User: How does a small helical protein cover a surface of leucines and tryptophans that has charged residues along its edges? That is the problem posed by my target, an HTH hxlR-type domain-containing protein.

Target: MKLLEGRWKLVILFHLFGGRIMRFSDLERAIPGISQKMLIQQLRQMEGDGIVRRIVHHQVPPKVEYALTDWGQDLCPALDALLTWAANRPAPDDAADTADPGAPAKMAET

Starting minibinder, 67 residues: SPPDAVEVIKSSVEKAENGDEEALEFLVEYLKESINGPILADVVSEIFEEAGKHELAERFVRKFESN

Predicted starting complex, target first:
Amino acid sequence: MKLLEGRWKLVILFHLFGGRIMRFSDLERAIPGISQKMLIQQLRQMEGDGIVRRIVHHQVPPKVEYALTDWGQDLCPALDALLTWAANRPAPDDAADTADPGAPAKMAET
Amino acid sequence: SPPDAVEVIKSSVEKAENGDEEALEFLVEYLKESINGPILADVVSEIFEEAGKHELAERFVRKFESN
Repeated sequence: MKLLEGRWKLVILFHLFGGRIMRFSDLERAIPGISQKMLIQQLRQMEGDGIVRRIVHHQVPPKVEYALTDWGQDLCPALDALLTWAANRPAPDDAADTADPGAPAKMAET
Repeated sequence: SPPDAVEVIKSSVEKAENGDEEALEFLVEYLKESINGPILADVVSEIFEEAGKHELAERFVRKFESN
């Protein structure tokens, strides 16, 4: 479950990458399948992590937007480098499940 | 910084895929201490899954999410 939430953060991050500034409704529309509750939770966590900043425009009605911090902007190239490296590296040994004598437990919840 | 993390993650991922349990534990702790840890952990889990290392991915996630 927590990694599913990490995947939402990844999608949000790439939508904001490149200096984009988006309202909550813009993000919701851009990310199919995300609930409002989940988007609020993800943005709040990313703001607390220093990746996203919330921009309040004091006007009538108030306008609230989201953008990446400088730190968040720097994260995107690092993620792209990791994903590119993983995609281009030699085919891994045997695509089968690892048969290590560890636990075969499938306690995955969803 | 995120650029410094790239090289640490690449090295640790390769070692963990080759059965180095100490490298897996180091990677988990490294990401738990990182401000960007949750996002990087999602990427690492995806990398393990795409390499066919499904059990390793599950173990990584479990360790990362534990207190």

Advisor: It has to shield the nonpolar side chains from water while leaving the charges solvated or paired. The structures and binding effects discussed here all come from computation, with nothing measured. Each mutant is compared with the template, meaning the best design so far, and every substitution is in the binder.

User: In helix 1, P2 rests on target W71, D74 and L75, and K10 on target W85. Does P2I with K10L reduce affinity?

Advisor: Yes, predicted affinity drops sharply, so the template stays. The mutant has no reliable bound arrangement, which leaves no contacts to show which substitution does the harm.

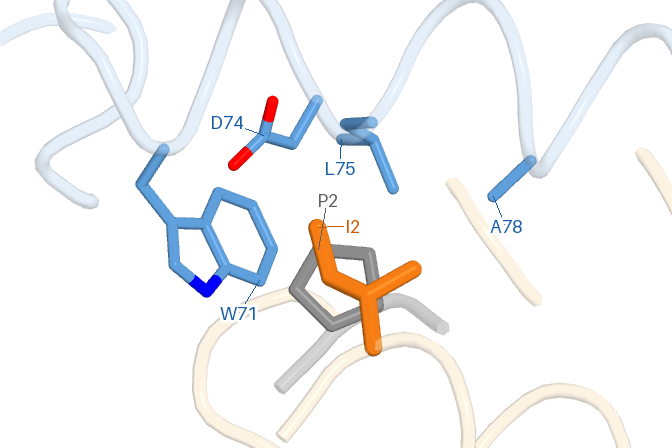
P2I beside target W71, D74, L75 and A78, with the old side chain gray, the new one orange and target residues blue. Here and below, any dashes link polar atoms that lie close in one sampled model; the description keeps to bonds found in a majority of the models.

User: Loop residue I35 touches target W71, while G52, in another loop, has no steady partner. I35V with G52N would impair recognition. True?

Advisor: Not true; predicted recognition stays steady, and neither is kept. The shorter valine still reaches target W71 and N52 finds no partner, so little seems to change.

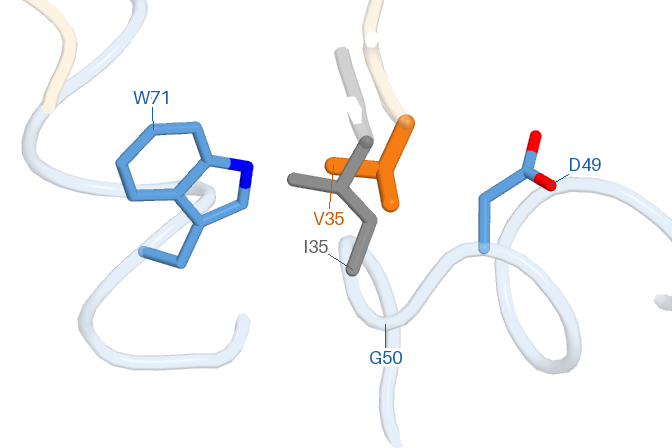
I35V near target D49, G50 and W71.

User: K10 lies against target W85, and V43 in helix 3 against target L79 and L83. Does the K10W, V43M mutant bind more tightly than the template?

Advisor: No, far less tightly in the prediction, and it is dropped. No dependable pose emerges. The larger side chains may crowd the interface, but their effects cannot be separated.

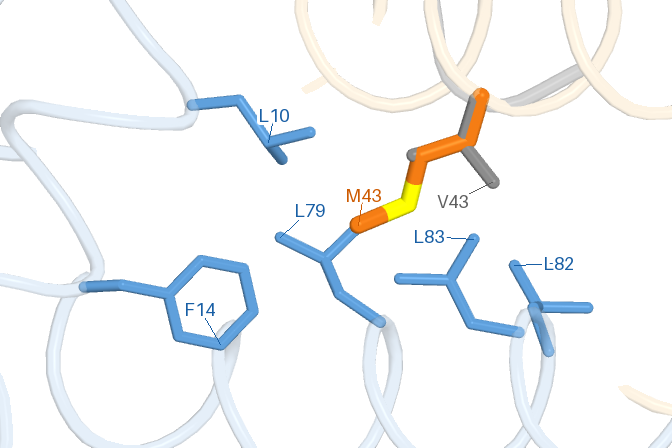
V43M laid onto the earlier design's pose, among target L10, L79, L82 and L83.

User: P2 sits on target W71, D74 and L75, and P38 in helix 3 has no lasting contact. Would P2L with P38D make a stronger or weaker binder?

Advisor: Stronger, as modelled, and this becomes the template. L2 keeps those neighbors and adds target A78, D38 forms a salt bridge with target K9, and binder I47 gains target L82. Wider nonpolar coverage and charge pairing could each contribute.

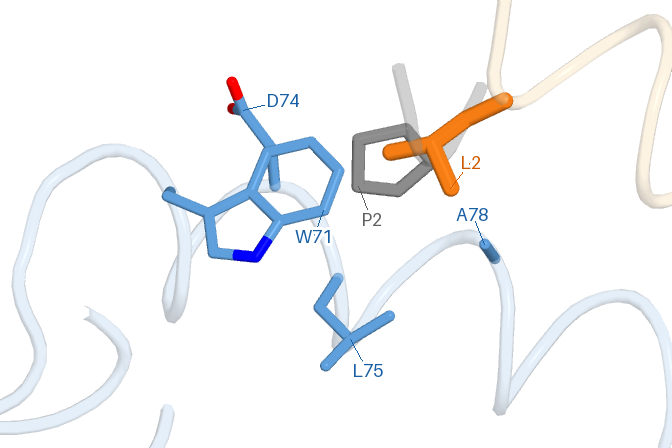
P2L against target W71, D74, L75 and A78.

User: D42, in helix 3, touches only target G6. Determine whether binding rises after D42V.

Advisor: Yes, predicted binding rises greatly, and D42V joins the template. Valine meets target L3, G6, R7 and L10. Binder I39 also reaches target L10, and binder E65 hydrogen-bonds to the backbone of target K2 and L3. Removing a carboxylate, which is costly to bury beside leucines, probably lets this region settle against the target.

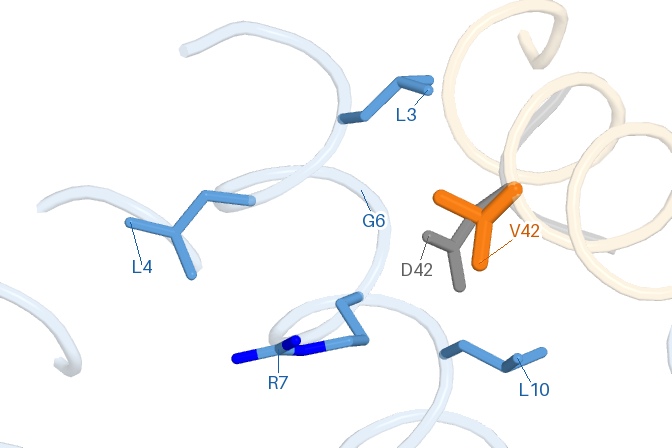
D42V among target L3, G6, R7 and L10.

User: Further along helix 3, E46 grazes target L83, and I47 contacts target L82 and A86. Does E46Y with I47M reduce affinity?

Advisor: Yes, computed affinity decreases, and the pair is discarded. Y46 only brushes target R7. M47 adds target W85, but binder V13 loses that ring, so the pair may disturb existing packing for little return.

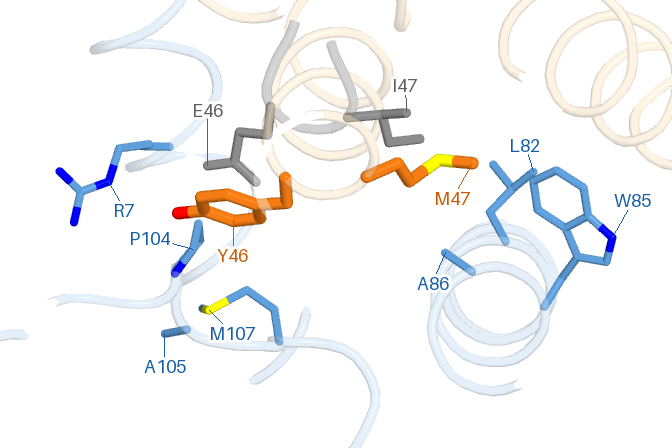
I47M and E46Y with target R7, L82, W85 and A86.

User: Loop residue N36 touches target L75, and E50 in helix 3 has no regular partner. N36I with E50M would impair recognition. True?

Advisor: Not true; recognition is predicted to improve, and both enter the template. I36 spans target I51, W71 and L75, and M50 covers target A86 and A87, though binder I39 loses target L10. Replacing polar groups with nonpolar ones plausibly extends the buried patch at both ends, but neither substitution can be credited alone.

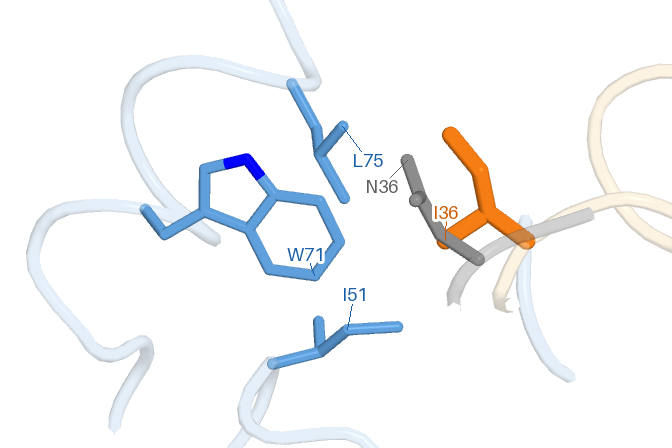
N36I beside target I51, W71 and L75.

User: I9 in helix 1 contacts target L82. E65 in helix 4 leans on target K2 and hydrogen-bonds to the backbone of target M1, K2 and L3. Does the I9W, E65W mutant bind more tightly?

Advisor: No, it is expected to bind much less tightly, so the template stands. W65 lies on target K2 and L3 without those hydrogen bonds. W9 keeps target L82, while binder V6 loses it. Lost backbone anchoring, excess bulk in helix 1, or both could be responsible.

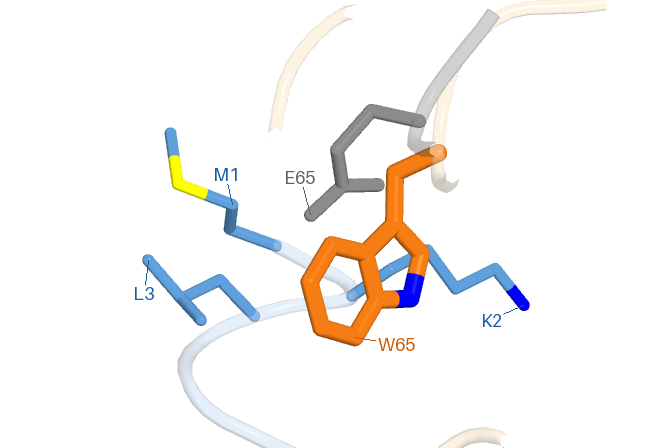
E65W next to target M1, K2 and L3.

User: V6 in helix 1 touches target L82, and K10 now touches target L82 and W85. Is the binder stronger or weaker with V6Y and K10I?

Advisor: Weaker, by prediction, and neither is kept. Y6 shifts to target A78 and A81, hydrogen-bonding to the A78 backbone, while I10 keeps the lysine's partners. Binder L2 loses target D74 and L75, and binder V13 loses target W85, suggesting that helix 1 sits less well despite the new bond.

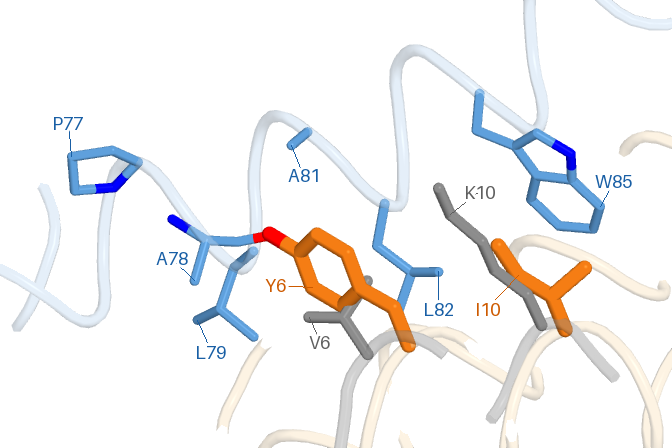
V6Y and K10I facing target A78, A81, L82 and W85.

User: E17 in helix 1 forms a salt bridge with target R89 and touches P92, while V42 contacts target L3, G6 and R7. Determine whether binding rises after E17Y with V42W.

Advisor: No, predicted binding stays flat, and the template is unchanged. Y17 lies against target R89, which now pairs with binder E14, perhaps compensating for the lost bridge. W42 retains target L3 and R7, so there appears to be room for a large ring.

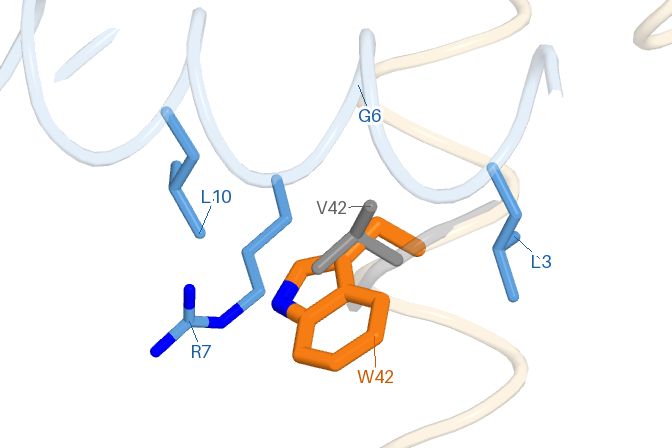
V42W near target L3, G6, R7 and L10.

User: I35 now rests on target D49, and S45 in helix 3 has no stable contact. Does I35V with S45A reduce affinity?

Advisor: No, modelled affinity seems steady, and neither is adopted. V35 still touches target D49 and A45 remains unengaged, so the interface probably changes very little.

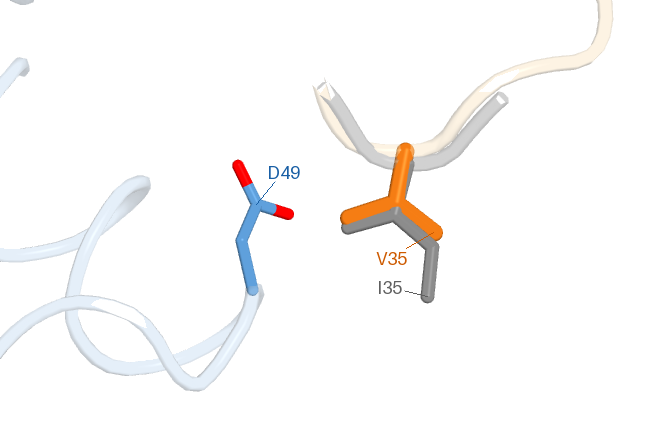
I35V beside target D49.

User: I36 contacts target I51, W71 and L75, and I47 contacts target L82, W85 and A86. I36V with I47F would impair recognition. True?

Advisor: Not true; computed recognition holds, and the template stays. V36 keeps the same partners. F47 adds target L83, but binder V43 loses target L82 and L83, and binder M50 loses target A87. The ring seems mainly to redistribute the packing.

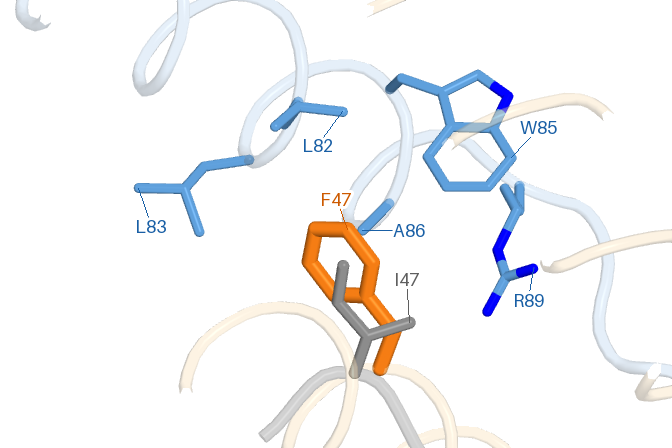
I47F among target L82, L83, W85 and A86.

User: With I47 on target L82, W85 and A86, does I47V alone give tighter binding than the template?

Advisor: No, about as tight in the prediction, so isoleucine remains. V47 keeps only target A86, while binder E46 picks up target L83. The extra reach of isoleucine appears dispensable.

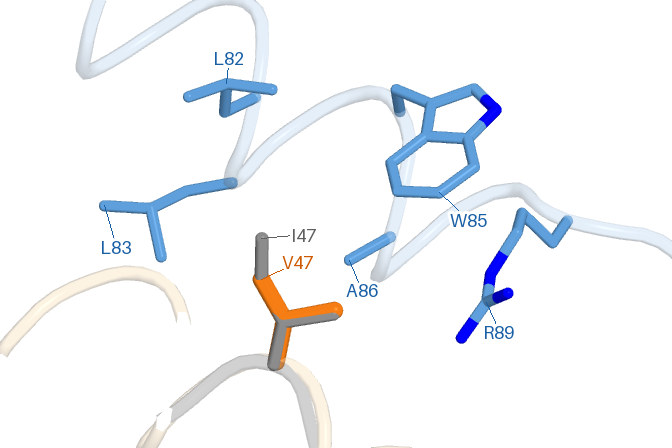
I47V near target L82, L83, W85 and A86.

User: Alongside I47 on that patch, M50 covers target A86 and A87. Would you call the I47D, M50Q mutant stronger or weaker?

Advisor: Weaker, as computed, and it is set aside. D47 keeps target A86 but loses L82 and W85, and its backbone hydrogen-bonds to target R89. Q50 retains both alanines and bonds to the backbone of target A87. These bonds probably fail to repay the cost of stripping water from polar groups, though either substitution could be at fault.

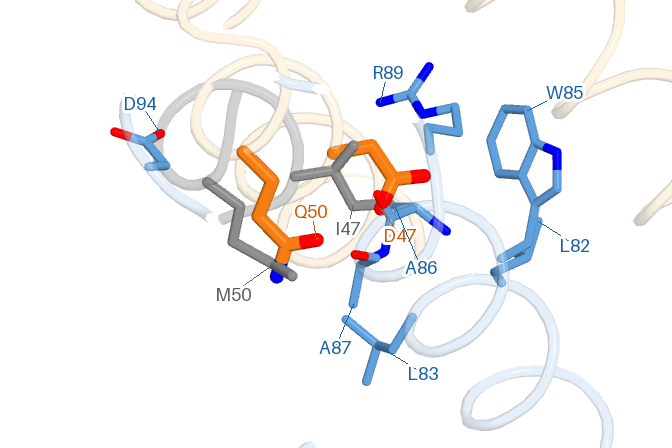
M50Q and I47D with target L82, W85, A86, A87 and R89.

User: L31 in helix 2 has no persistent target contact, and I35 touches target D49. Determine whether binding rises after L31S with I35V.

Advisor: No, it is predicted to stay flat, and neither carries forward. S31 remains off the interface, and V35 touches target D49 and W71. Binder I39 loses target L79 and binder E65 loses some backbone bonds, while binder V6 gains target A78. The contacts do not clearly explain the even result.

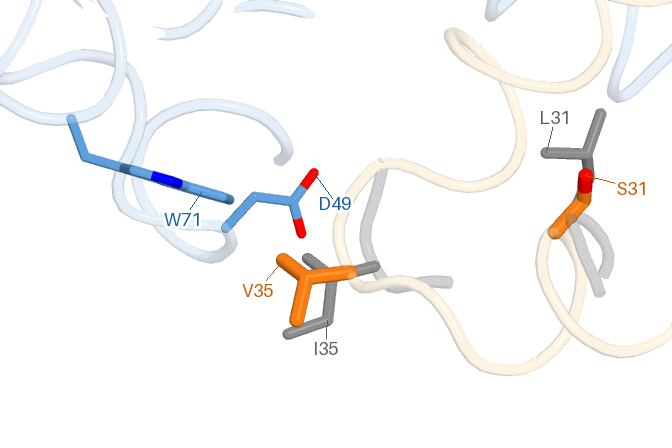
I35V and L31S with target D49 and W71.

User: E49 in helix 3 lacks a steady partner, and I35 sits on target D49. Does E49K with I35V reduce affinity?

Advisor: No, expected affinity is about the same, so the template stands. V35 keeps target D49. K49 approaches the likewise positive target R7, and binder E65 loses target K2. Water may screen the repulsion at this edge.

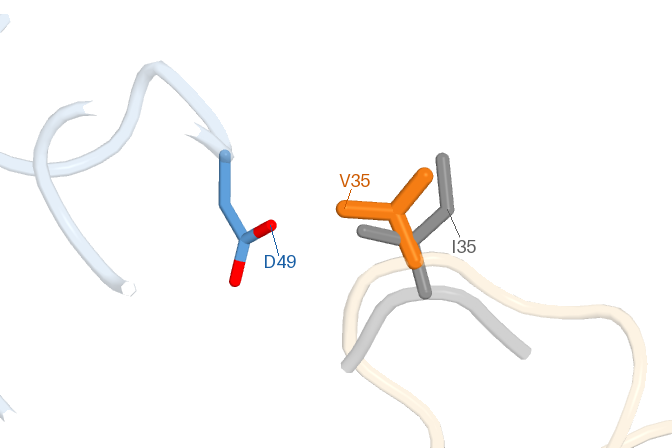
I35V next to target D49.

User: I47L replaces the isoleucine lying on target L82, W85 and A86 with its isomer. That would impair recognition. True?

Advisor: Not true; modelled recognition stays steady, and I47 is retained. L47 contacts target L82 and L83, and its backbone hydrogen-bonds to target R89. This patch seems to accept several nonpolar shapes.

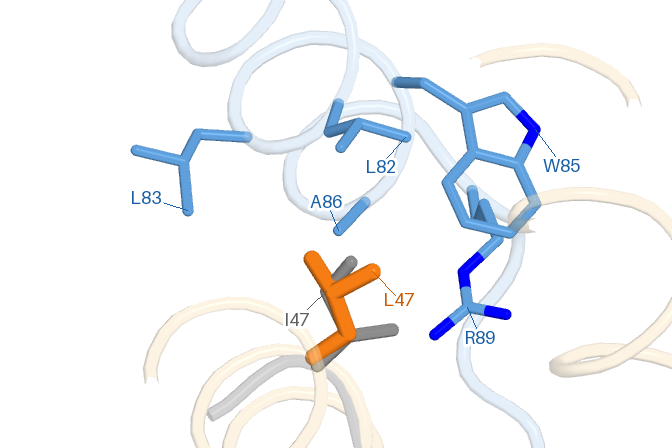
I47L among target L82, L83, W85, A86 and R89.

User: I35 touches target D49, and V42 touches target L3, G6 and R7. Does the I35E, V42A mutant bind more tightly?

Advisor: No, about as tightly by prediction, and it is not kept. E35 hardly reaches target D49. A42 holds target G6 and R7, while binder S45 takes up target L3. With alanine and tryptophan both tolerated, the gain from D42V probably owes more to losing aspartate than to valine's shape.

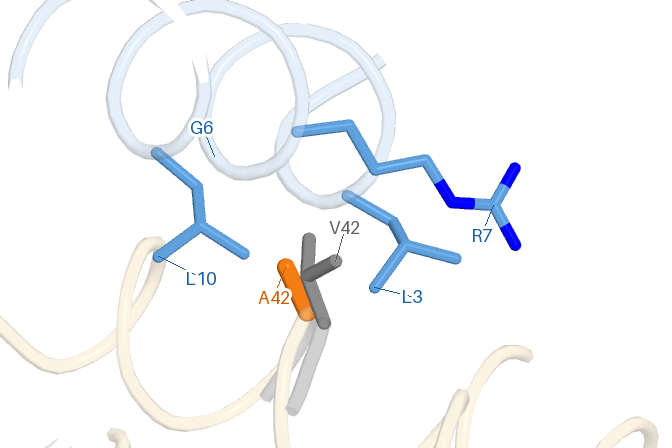
V42A near target L3, G6, R7 and L10.

User: In the template, S45 has no settled contact. Would S45A alone make a stronger or weaker binder?

Advisor: Neither; predicted binding is comparable, and serine stays. A45 finds no partner either, so the hydroxyl appears to matter little.

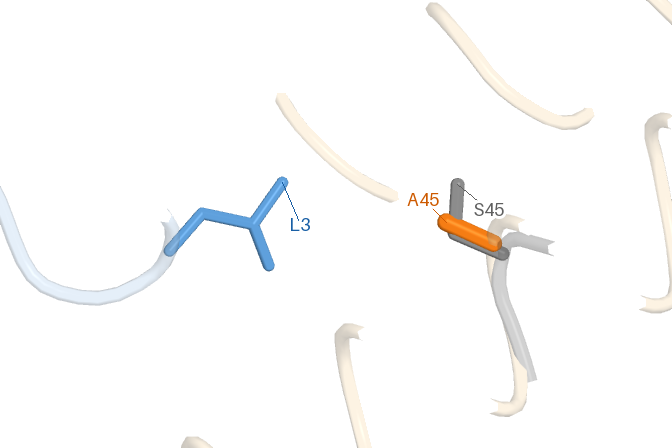
S45A with target L3.

User: Which design comes out best overall?

Advisor: The template carrying P2L, N36I, P38D, D42V and E50M. It is predicted to bind far better than the start, with a confidently modelled interface.

Its sequence: SLPDAVEVIKSSVEKAENGDEEALEFLVEYLKESIIGDILAVVVSEIFEMAGKHELAERFVRKFESN

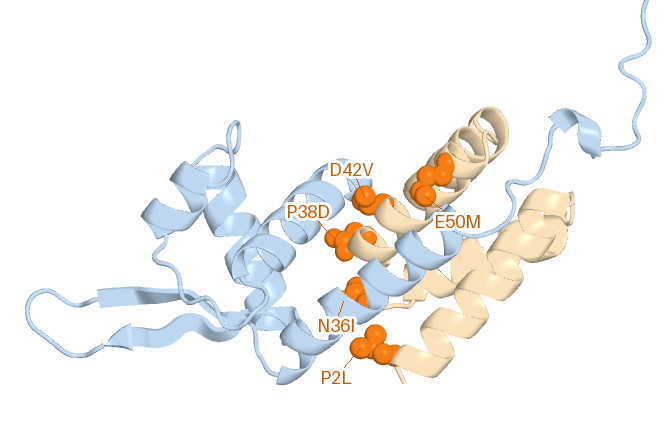
The whole final complex, with the target pale blue, the binder pale orange and side chains that differ from the start as orange spheres.

User: What does this target want from a binder?

Advisor: The predictions favor a broad nonpolar face with polar partners at its rim. The clearest preference is for a nonpolar residue in place of aspartate at binder position 42, facing target L3, G6 and R7. Binder I39, V43, I47 and M50 cover the target helix from L79 to A87, with valine, leucine or phenylalanine also accepted at 47. Binder L2 and isoleucine or valine at 36 cover the area around target L75, while binder V6, I9, K10 and V13 line target L82 and W85. At the rim, binder D38 and E17 pair with target K9 and R89 respectively, although the E17 bridge looks replaceable. Binder E65 holds the backbone of target M1 to L3, with binder V61 and F64 packed alongside. Binder positions 35 and 45 are forgiving.

The predictions disfavor making binder positions 47 and 50 polar together, combining E46Y with I47M, adding bulk at 6, 9 or 43, and replacing K10 or E65. Each of those warnings comes from paired substitutions, so the blame on any single position remains uncertain.